# Mutating a helical minibinder against ribosomal protein bL9

The target was large ribosomal subunit protein bL9.

Target sequence: MQVILLDKVVHLGNIGDQVNVKSGFARNFLIPQGKAVMATKANIEYFEARRAELEAKAAEVLAAAQARAAKLAELGSVTIASKAGDEGRLFGSITTRDVADAVTAAGVEVAKSEVRLSTGPIRTLGDHEVKFQLHGEVFATINVIVVAE

Starting binder: DSEEDEEELEEFIKNKIQMIKTQIKKYKKVRKKVKKELEEEDYNEEEIIEIIRDFLFKFILMLNTMKQDIKDFIEKYQ

The two are predicted to dock like this:
């Protein structure tokens, strides 16, 4: 009997695999326990349609992240004005939110959660390279130029 | 024979009841998961929709399985 696995089953396969098993094992264990379903034509078509939808949605999310990364690369830099002392130290700091707001104002929408400040908030004037994580595997970098007010 | 046929019918029905019980357990888990998500002040509507769609997807697969299994069982006695 052909079945589609709904769960990982040791020595049989992973979720979504179509496997041939003894009919009694399928009907008395796998199917009643909800670990598999029959690989009927209807179920194969229904499962493949759902898989294709999920894959298309994942690809769309990835493509959108890649498009934003490309826009950040084209932007290249943003300028943030802040009050500073005589030696170029800021009176406050520039946070992930401040960077996200500046980049969004410059035309590329980013959330503060996507901004990576590995050494913490920016506290000095000048050029600062800031990394963004737009997706699990999509990164971008811009130059944040801090200037005196 | 008729004793063997009656035992096969009882085992078949038992297996269908177990499939239904398994779906009820999955429903209860989905209900708890949706309730927990809704209790968050900034709940994610798309996450809730996806939880429900995943349950319904698996439920339909199980309904198709039950339909085919009943058809196969009936054909065995014809």
């Amino acid at each position: 009997m052909q079945v589609i696995l709904l769960d990982k089953v040791v020595h049989l396969g992973n979720i979504g695999d179509q496997v041939n098993v003894k009919s009694g094992f399928a009907r008395n264990f796998l199917i009643p326990q909800g670990k598999a379903v029959m690989a009927t034509k209807a179920n194969i078509e229904y499962f493949e349609a759902r898989r294709a939808e999920l894959e298309a949605k994942a690809a769309e999310v990835l493509a959108a992240a890649q498009a934003r990364a490309a826009k950040l690369a084209e932007l290249g830099s943003v300028t943030i004005a802040s009050k500073a002392g005589d030696e170029g130290r800021l009176f406050g700091s520039i946070t992930t939110r401040d960077v996200a707001d500046a980049v969004t104002a410059a035309g590329v929408e980013v959330a503060k959660s996507e901004v990576r400040l590995s050494t913490g908030p920016i506290r000095t004037l000048g050029d600062h390279e800031v990394k963004f994580q737009l997706h699990g595997e999509v990164f971008a970098t811009i130059n944040v130029i801090v200037v005196a007010e | 024979d008729s004793e063997e046929d009656e035992e096969e019918l009882e085992e078949f029905i038992k297996n269908k009841i177990q499939m239904i019980k398994t779906q009820i357990k999955k429903y209860k888990k989905v209900r708890k998961k949706v309730k927990k998500e809704l209790e968050e002040e900034d709940y994610n509507e798309e996450e809730i929709i996806e939880i429900i769609r995943d349950f319904l997807f698996k439920f339909i697969l199980m309904l198709n399985t039950m339909k085919q299994d009943i058809k196969d069982f009936i054909e065995k006695y014809q």

All structures and outcomes here were computed by a prediction model rather than measured, and real binding may differ.

## Around the target's helical face

The first step combined K26D, E50Q and R53S. Binder K26 grazed target L6 and G34, while binder E50 and R53 formed salt bridges with target R50 and E53, respectively. Against the target, this form was predicted to perform worse than the start, which remained the template. D26 had no lasting contact, and both bridges disappeared. A new one from binder D54 to target R50 apparently could not compensate, though no single mutation could be blamed.

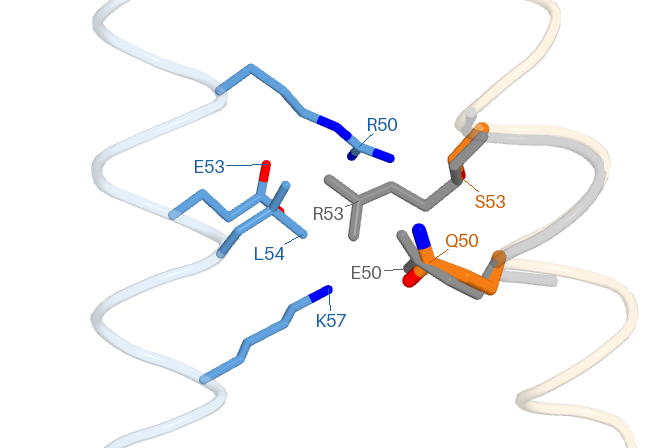
E50Q and R53S near target R50, E53, L54 and K57, with old side chains gray, new ones orange and target residues blue. In every panel, a dashed line is a polar contact in that particular model; the text goes by what most predictions agree on, which may be fewer bonds.

I60T changed a second-helix residue that rested against target Y46. For predicted binding, it was beneficial, and it entered the template. Threonine kept the same partner, so the contacts offered no clear explanation; perhaps a smaller, more polar group sat more comfortably beside the tyrosine.

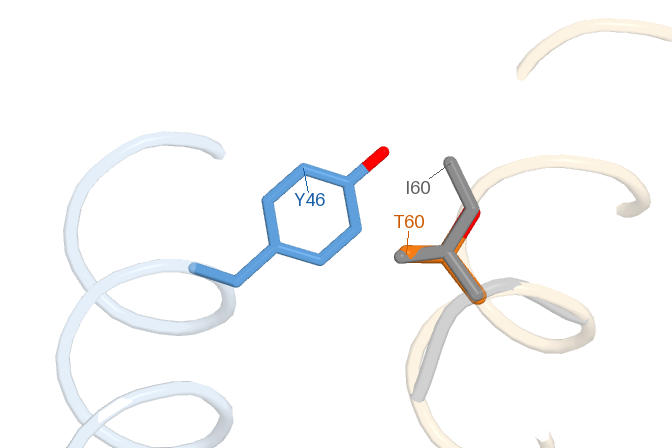
I60T beside target Y46.

F57M replaced a ring nestled against target Y46, F47 and R50. I read the prediction as a large loss for binding, and the template kept F57. The variant could not be placed reliably on the target. In this template, a flexible methionine may have anchored the helix less well than a broad, rigid ring.

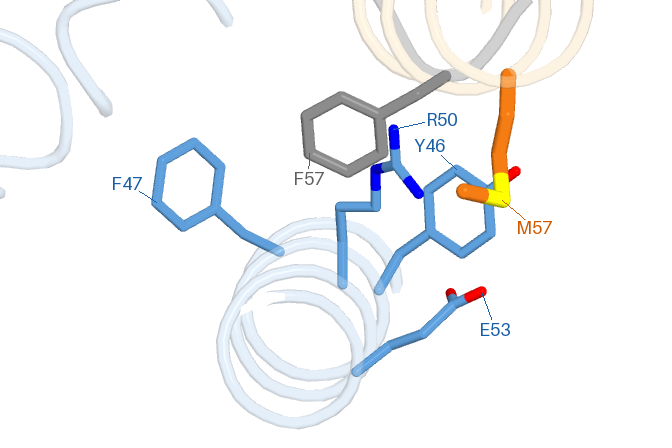
F57M laid onto the earlier pose, with target Y46, F47, R50 and E53.

## The central patch and neighbouring loops

K26W altered a first-helix lysine that only brushed target G34. The K26W form was predicted to perform on a par with the template and was not retained. Tryptophan lay against target L6 and G34, but covering those loop residues brought no evident benefit here.

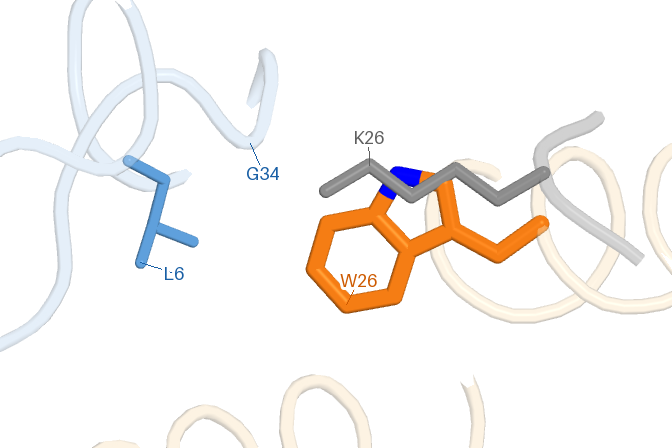
K26W beside target L6 and G34.

Next came E11H, T60W and T65L. Binder E11 skimmed target N28, and T60 leaned on target Y46. Binder T65 sat against target I31 and M38 and hydrogen-bonded to the M38 backbone and N43. For modelled binding, the trio was severely detrimental and was dropped. No dependable pose emerged. Leucine cannot make threonine's side-chain hydrogen bonds, and tryptophan may have crowded Y46, but these effects were not separated.

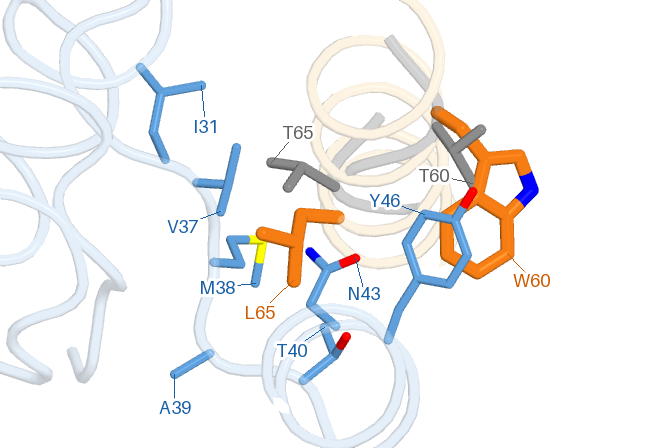
T65L and T60W laid onto the earlier pose, near target I31, M38, N43 and Y46.

M62L changed a methionine in glancing contact with target V37. To my eye it was a non-event for predicted binding, and M62 stayed. Leucine lightly touched target I31 and V37. Elsewhere, binder N15 and Q18 stopped packing against target P32, and binder D72 lost its bridge to target R27, suggesting some tolerance in those contacts.

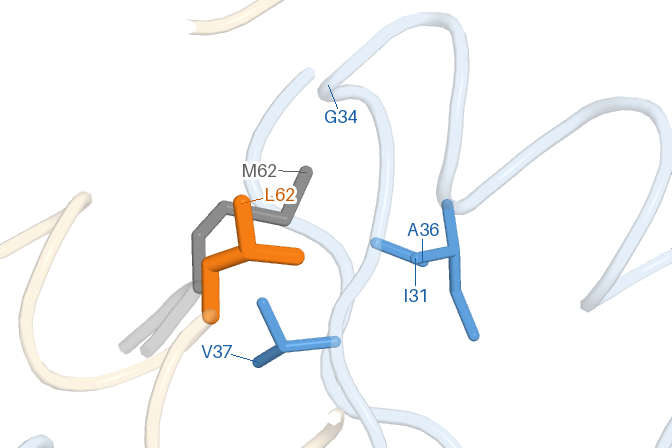
M62L among target I31, G34, A36 and V37.

M19A, L56Y and M62R came together. Binder M19 covered target I31 and P32, whereas L56 and M62 only just reached target Y46 and V37, respectively. This form was predicted to perform far worse than the template and was discarded. Its placement was uncertain. Trimming a hydrophobic contact or putting a charge beside valine could each have hurt, and the tyrosine could not be ruled out.

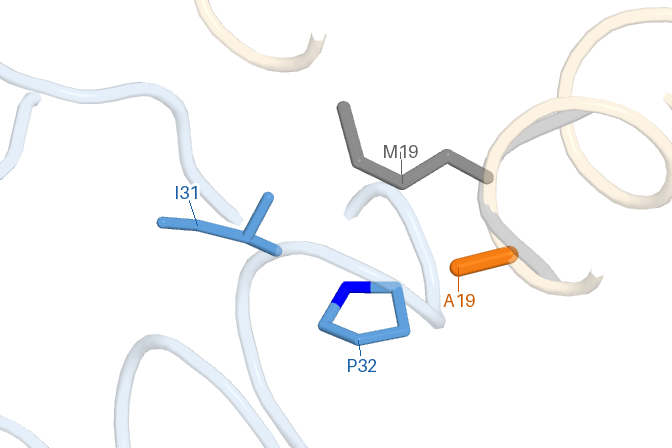
M19A laid onto the earlier pose, with target I31 and P32.

The following step made N15Q, D54A and N64L. Binder N15 hydrogen-bonded to target N28 and the R27 backbone and touched P32. Binder D54 grazed target R50, and N64 packed and hydrogen-bonded against target N43. For computed binding, the set was strongly detrimental and was rejected. Without a trustworthy pose, I could only suspect the asparagines: glutamine moves the amide outward, and leucine removes it.

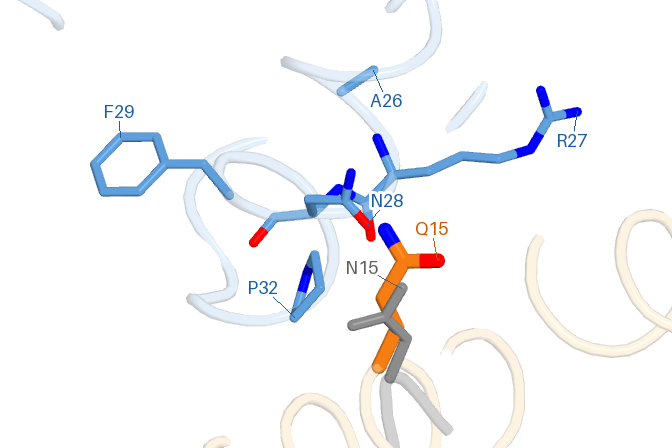
N15Q laid onto the earlier pose, near target R27, N28 and P32.

L61Y replaced a leucine that sat among target V37, N43 and Y46, its backbone hydrogen-bonded to N43. As I saw it, this was a heavy loss for predicted binding, so L61 stayed. The model found no convincing arrangement, plausibly because the longer, hydroxyl-tipped ring did not fit a space that suited leucine.

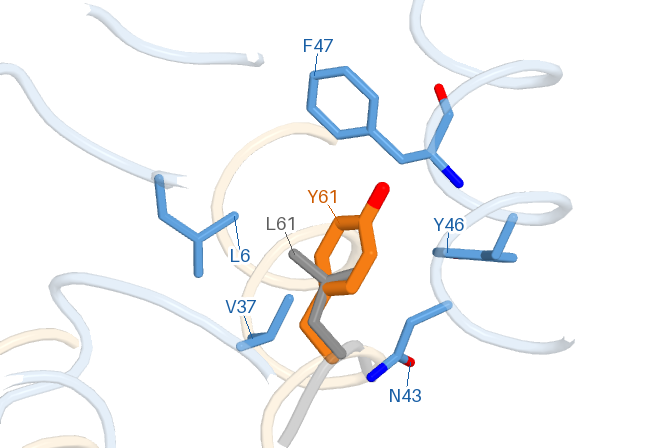
L61Y among target L6, V37, N43, Y46 and F47.

## The charged edges and their surroundings

R53A removed a binder arginine that paired with target E53 but also lay near the like-charged target R50. The alanine form was predicted to perform worse than the template and was set aside. It made no lasting contact, and binder N15 lost its hold on target N28 and P32. The salt bridge was probably worth more than the repulsion cost.

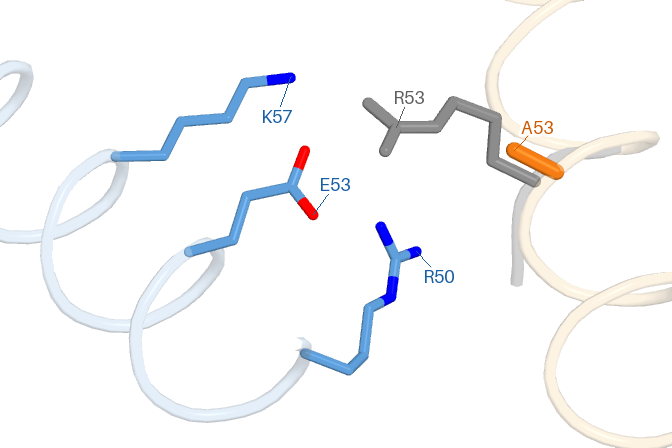
R53A near target R50, E53 and K57.

L56M changed a residue at the fringe of target Y46. For expected binding, it was neutral, and the template kept leucine. Methionine made the same faint contact, as seemed reasonable for a conservative swap at the margin.

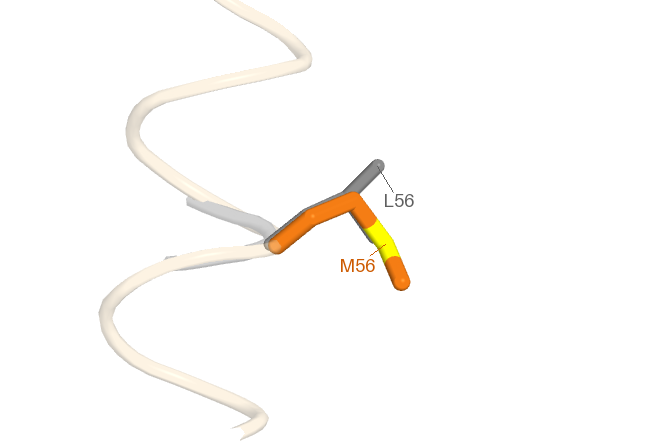
L56M, with no target residue close enough to be drawn.

Another step combined E50Q, N64T and Q68R. In the template, binder E50 bridged to target R50 and K57, N64 hydrogen-bonded to target N43, and Q68 lay over target M38 and T40. I took the result as a major loss for predicted binding, and none was kept. The pose was unresolved. Losing a charge, shortening a hydrogen-bonding side chain and adding a bulky cation could all have contributed.

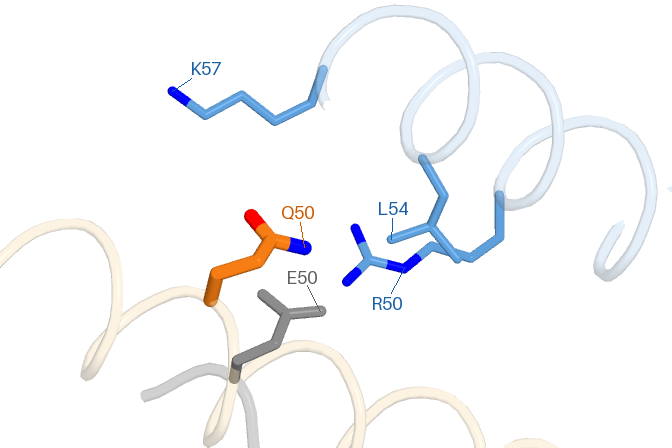
E50Q near target R50, L54 and K57.

Q18Y, D54T and D69E followed. Binder Q18 rested on target P32, D54 brushed target R50, and D69 paired with target R27 while touching M38. This form was predicted to perform about as well as the template, which stayed unchanged. Y18 spanned target P32 and Q33, and binder T22 also reached Q33. However, E69 made only glancing contacts, binder D72 lost its R27 bridge, and binder N15 let go of N28 and P32. Added packing may have offset lost polar contacts.

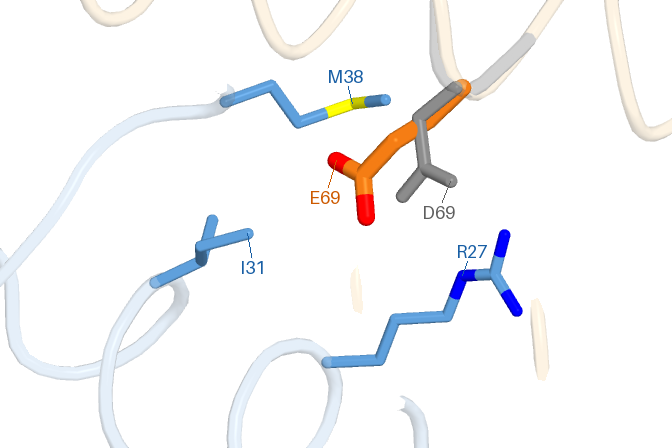
D69E near target R27, I31 and M38.

## Outside the contact surface

I70K changed a second-helix residue with no persistent target contact. For predicted binding, the mutation was beneficial, and it joined I60T in the template. Lysine did not engage the target either, so the contacts did not explain the gain; an indirect effect through helix packing or overall charge was possible.

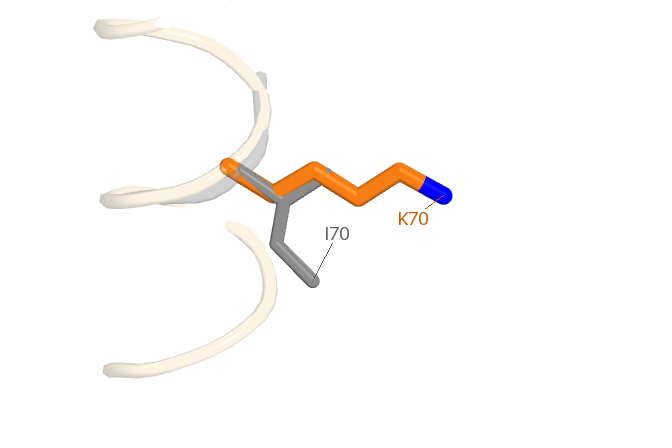
I70K, with no target residue near enough to show.

I13L, on the first helix, also altered a residue without a regular target partner. I saw it as a non-event for modelled binding, and I13 remained. Leucine likewise stayed off the target, presumably filling the same hydrophobic role.

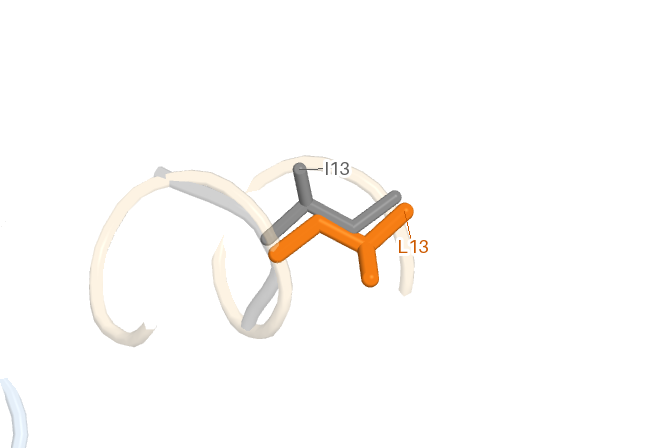
I13L, with no target residue within drawing distance.

E8D shortened an acidic side chain that had no stable contact with the target. The E8D form was predicted to match the template and was not adopted. Aspartate kept the charge and found no partner, while binder E11 settled against target N28 to no apparent advantage.

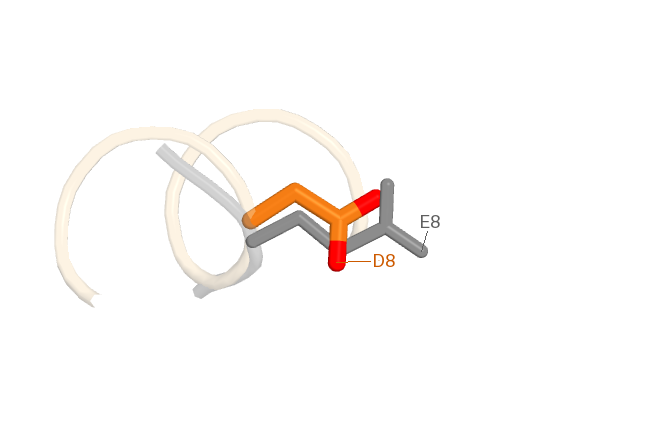
E8D, with no target residue close enough to appear.

## Across the loops and the helical face

K26W, V30A and F57M were then made together. Binder K26 now hydrogen-bonded to the backbone of target G34, V30 had no lasting contact, and F57 lay against target Y46, F47 and R50. For computed binding, the combination was beneficial and became the template. W26 covered target L6 and G34, M57 held Y46 and R50 but not F47, and A30 stayed off the target. Binder D69 also gained packing against target M38.

Alone, K26W had been neutral and F57M severely damaging in the predictions, so context mattered. Tryptophan, the smaller A30 or the inherited K70 may have let the helices accommodate methionine, but no variant isolated the cause.

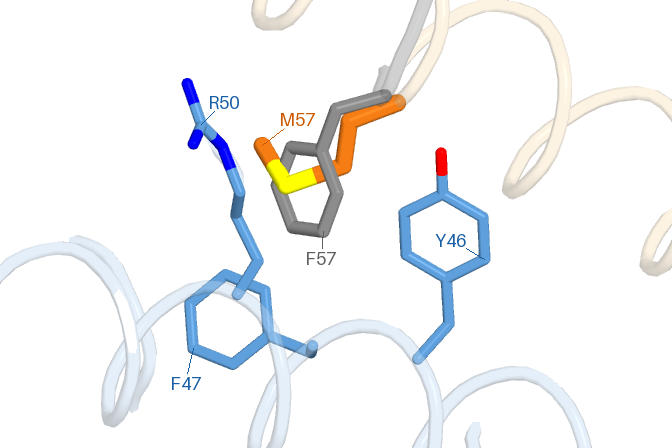
F57M against target Y46, F47 and R50.

R53A was tried on this template, where the binder arginine still bridged to target E53 beside target R50. To my mind it was a large loss for predicted binding, and arginine stayed. No reliable pose remained, again suggesting that the bridge outweighed the nearby like charge.

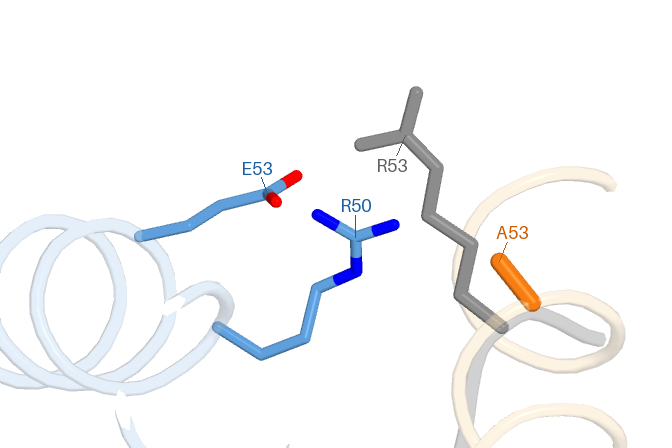
R53A near target R50 and E53.

## The interface as a whole

The best design carried K26W, V30A, F57M, I60T and I70K. It was predicted to bind far better than the start, with a confidently modelled interface.

Final binder: DSEEDEEELEEFIKNKIQMIKTQIKWYKKARKKVKKELEEEDYNEEEIIEIIRDFLMKFTLMLNTMKQDKKDFIEKYQ

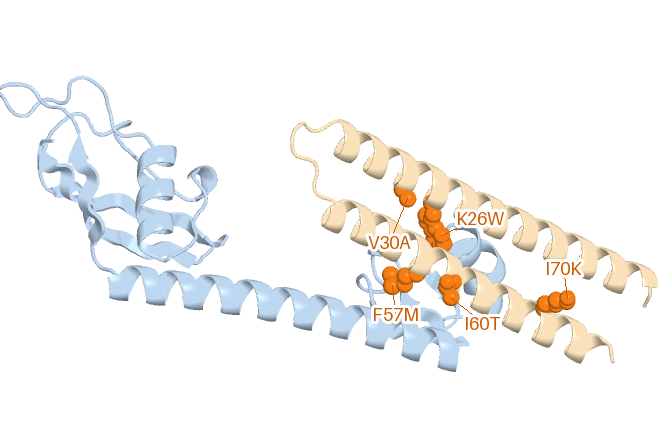
The final complex, with the target pale blue, the binder pale orange and side chains that differ from the start as orange spheres.

The predictions favored a hydrophobic centre bordered by short polar side chains. Binder L61 fitted among target V37, N43 and Y46, while binder M19 and M62 covered target I31. Binder N64 and T65 hydrogen-bonded to target N43, and binder N15, T22 and T65 to the target backbone, though none of these polar residues was tested alone. Beside target Y46, threonine was preferred to isoleucine at binder position 60. Position 57 took phenylalanine, or methionine in the company of W26, A30 and K70.

At the edges, the favored designs matched charges: binder R53 with target E53, binder E50 with target R50, and binder D69 and D72 with target R27. Of these, R53 had the clearest support, while the R27 pairs looked replaceable. The predictions argued against tyrosine at 61, alanine at 53 and F57M without its accompanying changes, and, less specifically, against combinations that disturbed M19 or the hydrogen bonds of N15, N64 and T65.